# Reading the interface between a minibinder and a MerR regulator

The starting design is a helical minibinder of 72 residues that rests its second and third helices against a MerR transcriptional regulator from Actinomycetes.

Target: MLIGELAKRTGVSQRSLRYYEQQGLLFAERDVHGYRRYPPDSVRTVARIRALLAAGLSTDVIRDVLPCVVGGDPIEMDLCPDLVRTIRRELAQMDARIGELQCSRSTLAGYLPG

Starting binder: SEEEELAREVEALIEDPEEKRRYRRKARRFLRYRRRGGRRLSRKEREVLYEQLQYLKYQAKWVAEKAREARQ

The predicted pose of the binder on its target:
Amino acid sequence: MLIGELAKRTGVSQRSLRYYEQQGLLFAERDVHGYRRYPPDSVRTVARIRALLAAGLSTDVIRDVLPCVVGGDPIEMDLCPDLVRTIRRELAQMDARIGELQCSRSTLAGYLPG
Amino acid sequence: SEEEELAREVEALIEDPEEKRRYRRKARRFLRYRRRGGRRLSRKEREVLYEQLQYLKYQAKWVAEKAREARQ
């Protein structure tokens, strides 16, 4: 399908779809006229990209986990060894950020009387 | 098998040794994970494996293109 139809079917702008392609998340082939053609599975791929972005994952992390994603609504994870390692790394980074926020909160709370 | 050939294609697309090893491991792990237990894969399981490897092949092509662009 052409990018315009993919955008219509997914509700995602053509600019965002081109960004996903530039980031190695979405793939197209060129037809004989030079237009981008997306396989039918691209609708499912875009839905998976959007679900993972909504979960707060970076495009680098999404690139690592997408090969292990199955299903589409809701998405499901095929817990292959590469995915488990990636998820554990992401959770550790999230824990570190939570700790930083807790320290900041404690600093501000310490300024208050009582 | 068709899945095994696809897995070999994934690795072959990449010249950078570190990325080559990384993608070889990803493809091989899909094959081992799906065949764990020694039973034949169902039709649905083979379809999922093929789709995962085909997606990985597209990523390998993207990695190879990025490496070429960086050298130019």

The binder's helix 3 lays Tyr55, Tyr58, Gln59 and Trp62 around target Phe27. Helix 2 sets Phe30 against target Pro67 and Cys68, and pairs arginines with target Asp64, Asp78 and Asp82.

Every structure and binding outcome here is a computational prediction, not a measurement. All swaps are in the binder, and each mutant is compared with its parent, the best design so far.

## Mutant 1

Does the binder gain or lose affinity with valine in place of Arg22, isoleucine in place of Arg34 and methionine in place of Gln59? It is predicted to lose a great deal.

The parent's arginines form salt bridges with target Asp64 and Asp78, while Gln59 hydrogen-bonds to the backbone of target Arg63. Nonpolar side chains cannot supply these bonds, which may be why the mutant has no reliable placement.

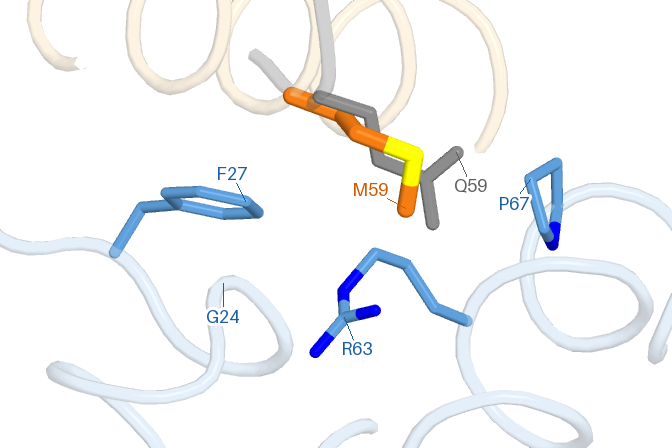
Methionine (orange) in place of Gln59 (gray), with target Gly24, Phe27, Arg63 and Pro67 (blue). Throughout, dashed lines are the polar contacts of just the one model drawn; the discussion ignores those that don't recur across predictions.

## Mutant 2

Would you regret ordering arginine in place of Gln52, histidine in place of Trp62 and leucine in place of Val63? Probably, as predicted binding gets much worse.

On helix 3, Gln52 hydrogen-bonds to target Asp78 and the backbone of target Pro67. Trp62 covers target Gln23, Gly24, Phe27 and Arg63, while Val63 has no steady partner. No convincing complex emerges, perhaps partly because histidine covers less surface.

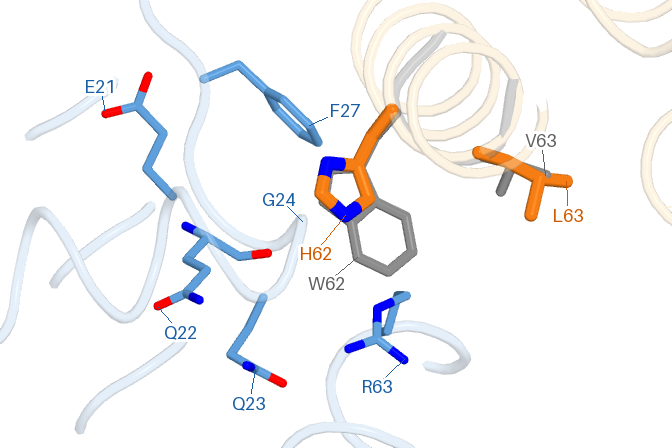
Histidine and leucine in place of Trp62 and Val63, near target Gln23, Phe27 and Arg63.

## Mutant 3

Is the binder stronger with isoleucine in place of Glu19, arginine in place of Gln52 and histidine in place of Trp62? No, it is modelled as far weaker.

Glu19, on helix 2, makes no lasting target contact. Placement is again uncertain, so suspicion falls on the two swaps shared with mutant 2, though neither is isolated.

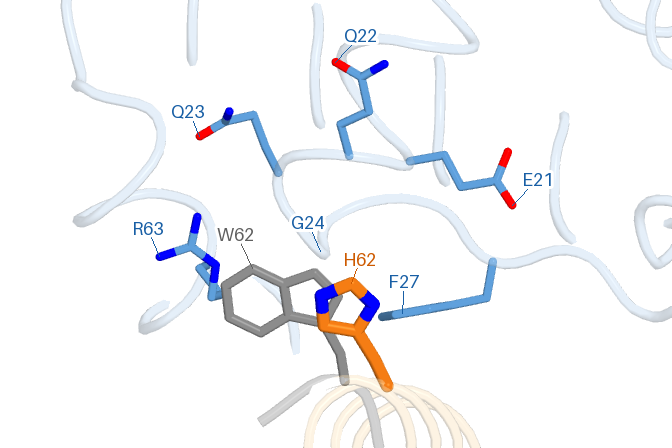
Histidine in place of Trp62, beside target Gln22, Gln23 and Phe27.

## Mutant 4

If you put histidine in place of Lys26, phenylalanine in place of Tyr58 and leucine in place of Gln59, does binding go down? Yes, predicted binding drops sharply.

Lys26 only grazes target Asp64 in the parent. The other swaps remove the groups that hydrogen-bond to target Glu29 and the backbone of target Arg63. Greasy contact alone may not suffice here, but the mutant's position is too uncertain to tell.

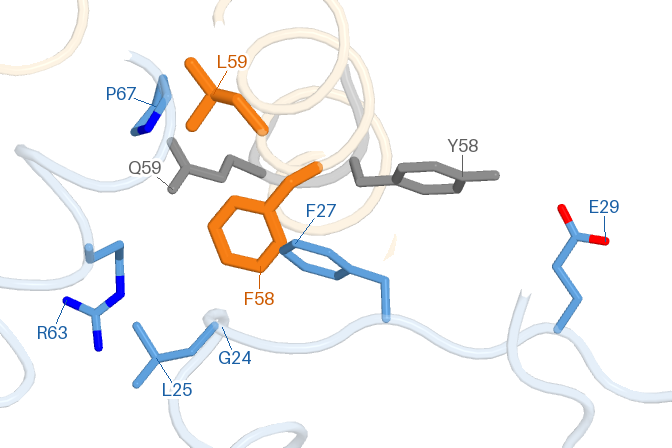
Phenylalanine and leucine in place of Tyr58 and Gln59, overlaid on the parent's pose near target Phe27, Glu29 and Arg63.

## Mutant 5

Is affinity gained or lost with tryptophan in place of Phe30, methionine in place of Leu56 and glutamine in place of Trp62? A large loss is predicted.

Phe30 and Leu56 both lean on target Pro67 in the parent. The mutant finds no dependable fit, possibly because it crowds that proline while withdrawing a broad ring from target Phe27.

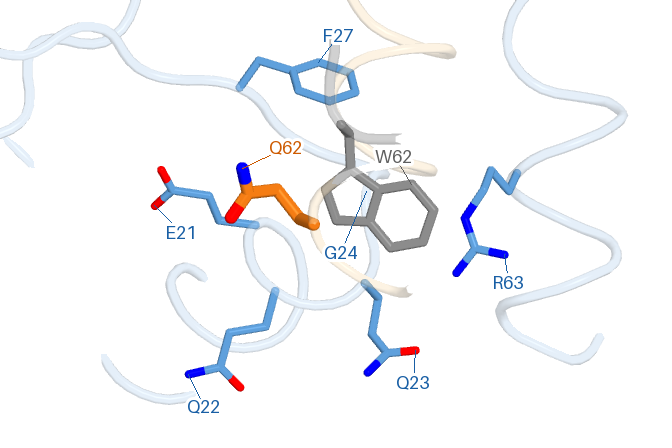
Glutamine in place of Trp62, overlaid on the parent's pose near target Gln23, Phe27 and Arg63.

## Mutant 6

Would lysine in place of Gln52, with leucines in place of Tyr55 and Tyr58, be an order to regret? Probably, since computed binding is far worse.

Tyr55 nestles against target Phe27, Leu66 and Pro67 and hydrogen-bonds to the backbone of target Leu25. Leucine has neither tyrosine's ring nor its hydroxyl, and lysine cannot copy glutamine's amide. Any of these changes could explain why no trustworthy complex appears.

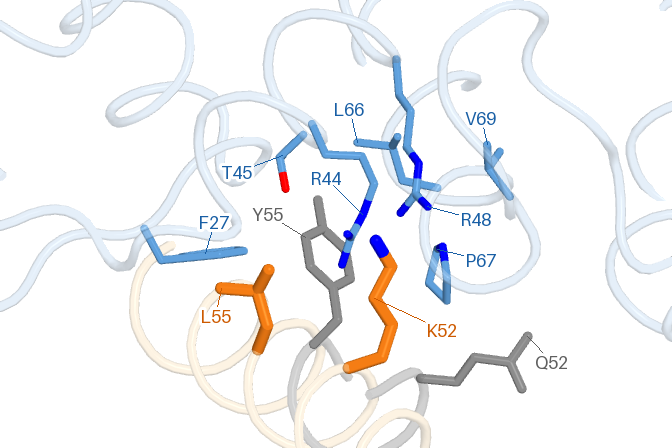
Lysine and leucine in place of Gln52 and Tyr55, overlaid on the parent's pose near target Phe27, Arg48 and Pro67.

## Mutant 7

Do leucine in place of Phe30, tryptophan in place of Val48 and glycine in place of Trp62 make a stronger binder? No, it is expected to be much weaker.

Phe30 touches target Pro67 and Cys68, while Val48 merely brushes target Val70. Glycine removes the whole side chain at position 62, a plausible but unproven reason that the mutant has no clear binding position.

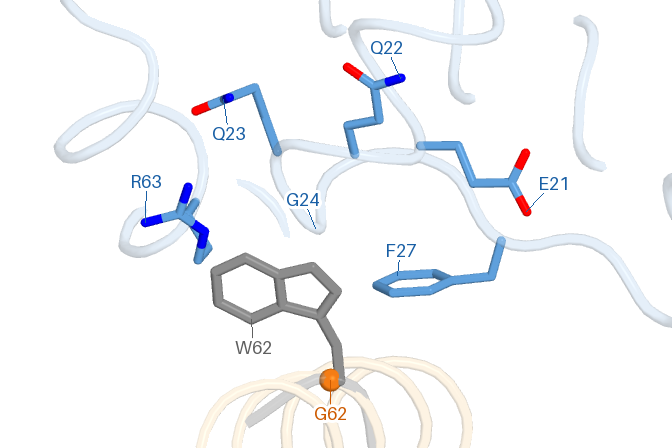
Glycine in place of Trp62, overlaid on the parent's pose near target Gly24, Phe27 and Arg63.

## Mutant 8

Does binding fall with tyrosine in place of Phe30, asparagine in place of Gln52 and valine in place of Tyr55? Yes, it falls steeply in the prediction.

Tyr30 shifts to target Asp78. Asn52 and Val55 still touch target Pro67 but lose their predecessors' hydrogen bonds. Positions 55, 59 and 62 all lose contact with target Phe27, suggesting that helix 3 is less well seated.

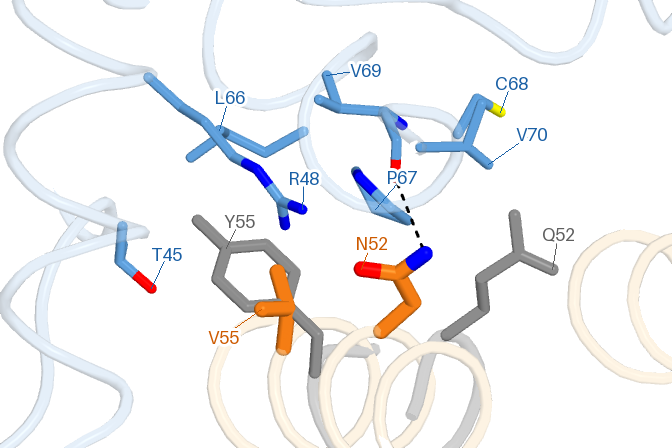
Valine and asparagine in place of Tyr55 and Gln52, beside target Leu66, Pro67 and Cys68.

## Mutant 9

Does affinity rise or fall with arginine in place of Glu5, serine in place of Arg29 and lysine in place of Tyr58? Predicted affinity rises, and this mutant becomes the parent.

Position 5, on helix 1, has no steady target contact before or after. Arg29 pairs with target Asp82 but lies near the positive target Arg85, whereas Ser29 just skims target Cys80. Lys58 gives up the hydrogen bond to target Glu29 yet still lies against target Phe27. Less charge repulsion may help, although no swap can be credited alone.

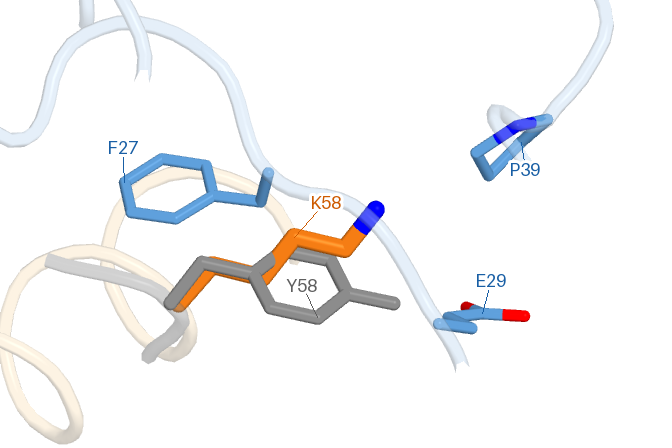
Lysine in place of Tyr58, with target Phe27, Glu29 and Pro39.

## Mutant 10

Would you be sorry to order valine in place of Tyr33, asparagine in place of Arg34 and leucine in place of Gln59? Probably, because modelled binding is much poorer.

In this parent, Tyr33 rests on the target loop at Asp78 and Leu79, and Arg34 pairs with that aspartate. The shorter replacements may not reach, and leucine cannot make Gln59's hydrogen bond. The mutant cannot be placed with confidence.

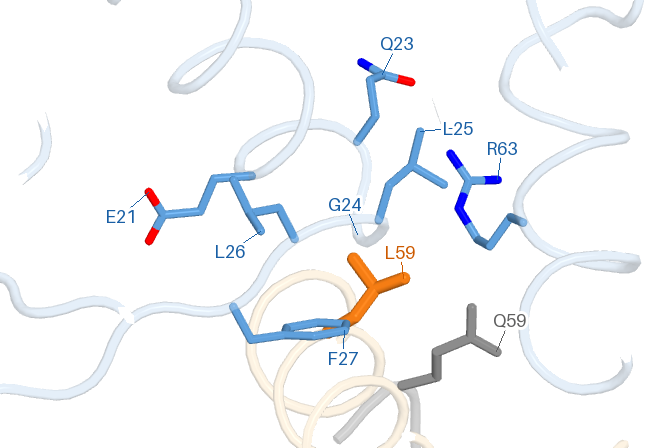
Leucine in place of Gln59, overlaid on the parent's pose near target Gly24, Phe27 and Arg63.

## Mutant 11

Is binding stronger with arginine in place of Phe30, methionine in place of Gln52 and valine in place of Trp62? No, it is predicted to be far weaker.

No reliable arrangement is found. The swaps would bring charge to target Pro67 and Cys68, remove Gln52's hydrogen bonds and shrink the cover over target Phe27, and each could contribute.

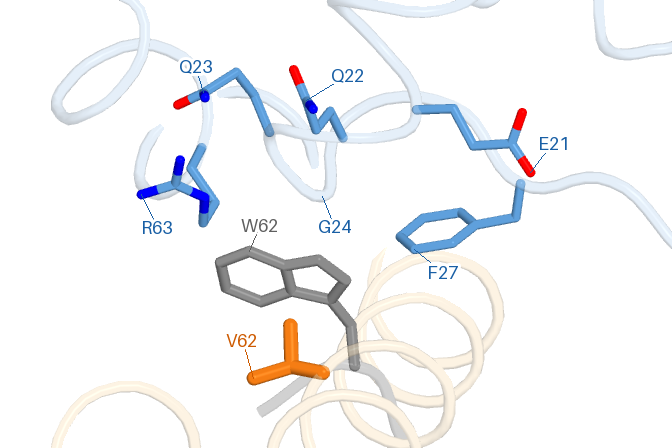
Valine in place of Trp62, overlaid on the parent's pose near target Gln23, Phe27 and Arg63.

## Mutant 12

If you put lysine in place of Arg22 and leucines in place of Phe30 and Tyr50, does binding go down? No, predicted binding goes up, and all three swaps pass into the new parent.

Lys22 keeps the salt bridge to target Asp64. Leu30 retains target Cys68 but leaves target Pro67, and position 50 still has no steady partner. Nearby, Lys26 gains a hydrogen bond to the backbone of target Asp64, so helix 2 may settle more snugly. Leu30 also appears in mutant 7, which suggests that the trouble there comes from its companions.

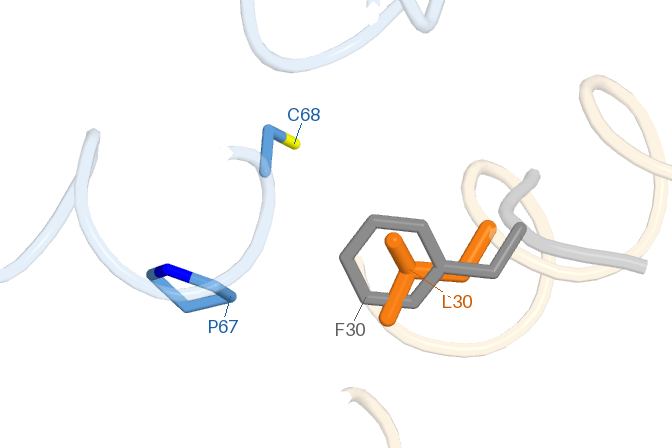
Leucine in place of Phe30, beside target Pro67 and Cys68.

## Mutant 13

Does the binder gain or lose affinity with aspartate in place of Lys26, asparagine in place of Arg34 and glutamate in place of Lys58? It loses heavily in the prediction.

In the parent, Lys26 now forms salt bridges with target Asp64 and Asp82, Arg34 with target Asp78, and Lys58 with target Glu29. Reversing two charges and removing another probably trades attraction for repulsion, and no credible complex results.

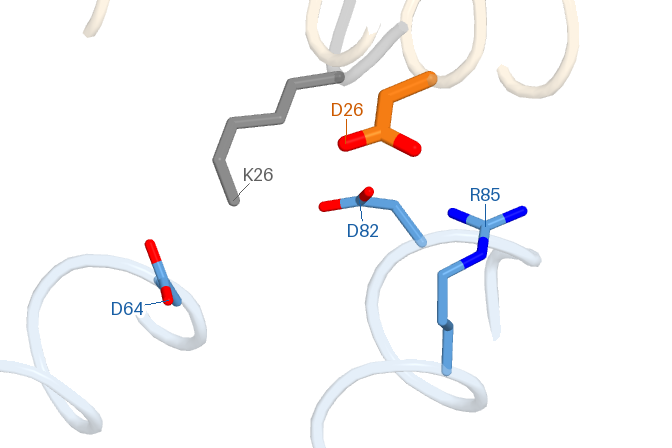
Aspartate in place of Lys26, overlaid on the parent's pose near target Asp64, Asp82 and Arg85.

## Mutant 14

Would you regret arginines in place of Ser29 and Gln52, with tyrosine in place of Trp62? Probably, as computed binding worsens greatly.

Arg29 trades serine's backbone hydrogen bond at target Asp82 for one at target Asp64, and Arg25 loses its salt bridge to target Asp82. Arg52 keeps the bond to target Pro67 and pairs with target Asp78. Tyr62 still bonds to the backbone of target Gln22 but misses target Phe27 and Arg63. The lost contacts seem to outweigh the new ones.

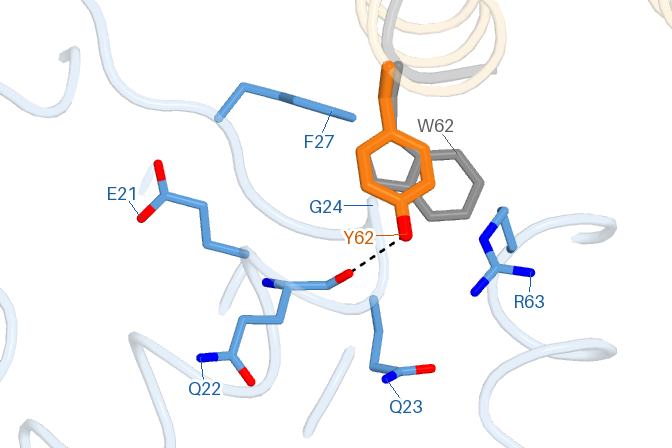
Tyrosine in place of Trp62, with target Gln22, Gln23, Phe27 and Arg63.

## Mutant 15

Do valines in place of Arg25 and Arg34, with methionine in place of Lys58, give a stronger binder? No, it is predicted to be weaker.

Salt bridges to target Asp82, Asp78 and Glu29 disappear, although Met58 still touches target Phe27. Tyr33 loses target Leu79 and Cys80, and Gln52 exchanges its bond to target Asp78 for bonds to target Arg48 and Val69. A looser hold on the acidic residues is a likely cause.

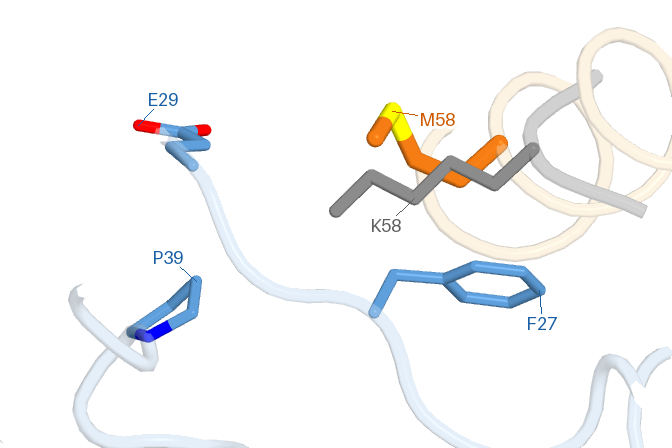
Methionine in place of Lys58, with target Phe27, Glu29 and Pro39.

## Mutant 16

Does binding drop with arginine in place of Ser29, phenylalanine in place of Tyr33 and tyrosine in place of Arg34? Yes, modelled binding drops.

Phe33 preserves the loop contacts, but Tyr34 forfeits the salt bridge to target Asp78 and only grazes target Val70. Arg29 takes over target Asp82 from Arg25, along with the closeness to target Arg85, while Glu51 approaches the like-charged target Asp41. Poorer charge matching may explain the decline.

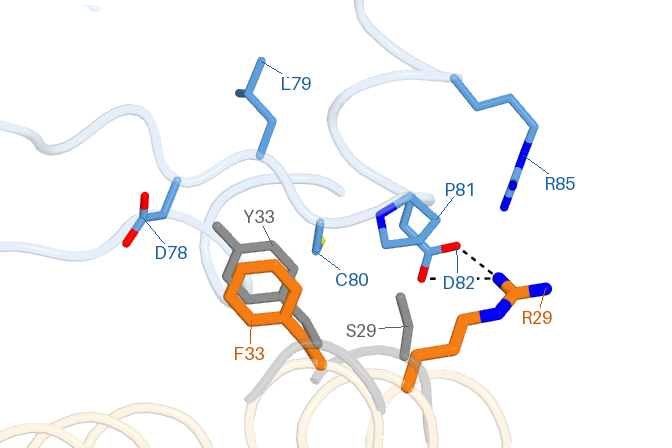
Phenylalanine and arginine in place of Tyr33 and Ser29, near target Asp78, Leu79, Asp82 and Arg85.

## Mutant 17

Is affinity gained or lost with aspartate in place of Leu30, arginine in place of Gln52 and leucine in place of Tyr55? The predicted loss is large.

The binder sits differently on the target. Asp30 leaves target Cys68 and ends up near the like-charged target Asp41, while Arg52 and Leu55 have no steady partners. Together the swaps appear to undo the grip around target Pro67.

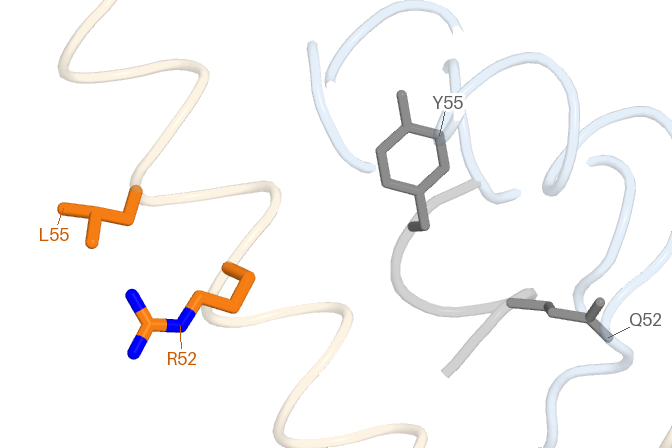
Leucine and arginine in place of Tyr55 and Gln52, with the parent laid onto the mutant's pose.

## What this target wants

The best design is mutant 12, which carries Arg5, Lys22, Ser29, Leu30, Leu50 and Lys58. It has a confidently modelled interface and is predicted to bind far better than the starting design.

Final binder: SEEERLAREVEALIEDPEEKRKYRRKARSLLRYRRRGGRRLSRKEREVLLEQLQYLKKQAKWVAEKAREARQ

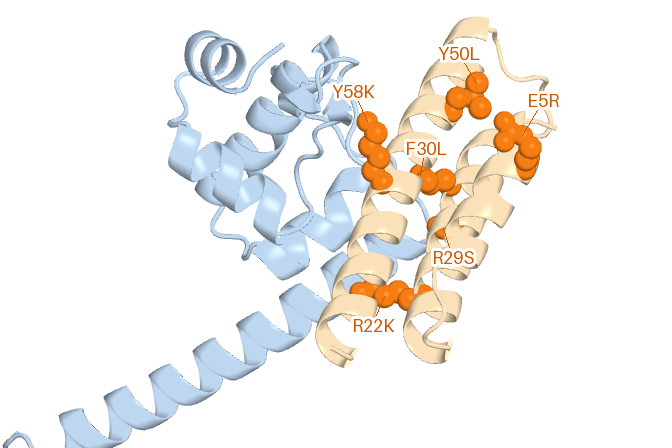
The final complex, with the target pale blue, the binder pale orange and side chains that differ from the start as orange spheres.

Because swaps always come in groups, the preferences at single positions are inferences. On helix 3, the predictions favor large aromatics that also hydrogen-bond, Tyr55 and Trp62, around target Phe27. Gln52 and Gln59 add amides that reach the target backbone, and Leu56 rests on target Pro67. Lys58 offers both a hydrocarbon stem for target Phe27 and a charge for target Glu29.

On helix 2, they favor positive side chains at 22, 25, 26 and 34, facing target Asp64, Asp78 and Asp82. Between these sit a small serine at 29, a nonpolar leucine at 30 and an aromatic ring at 33.

The predictions disfavor combinations that shrink Tyr55 or Trp62, replace either interface glutamine, put charge at 30, restore arginine at 29, or remove or reverse the positive charges facing the target's acidic residues.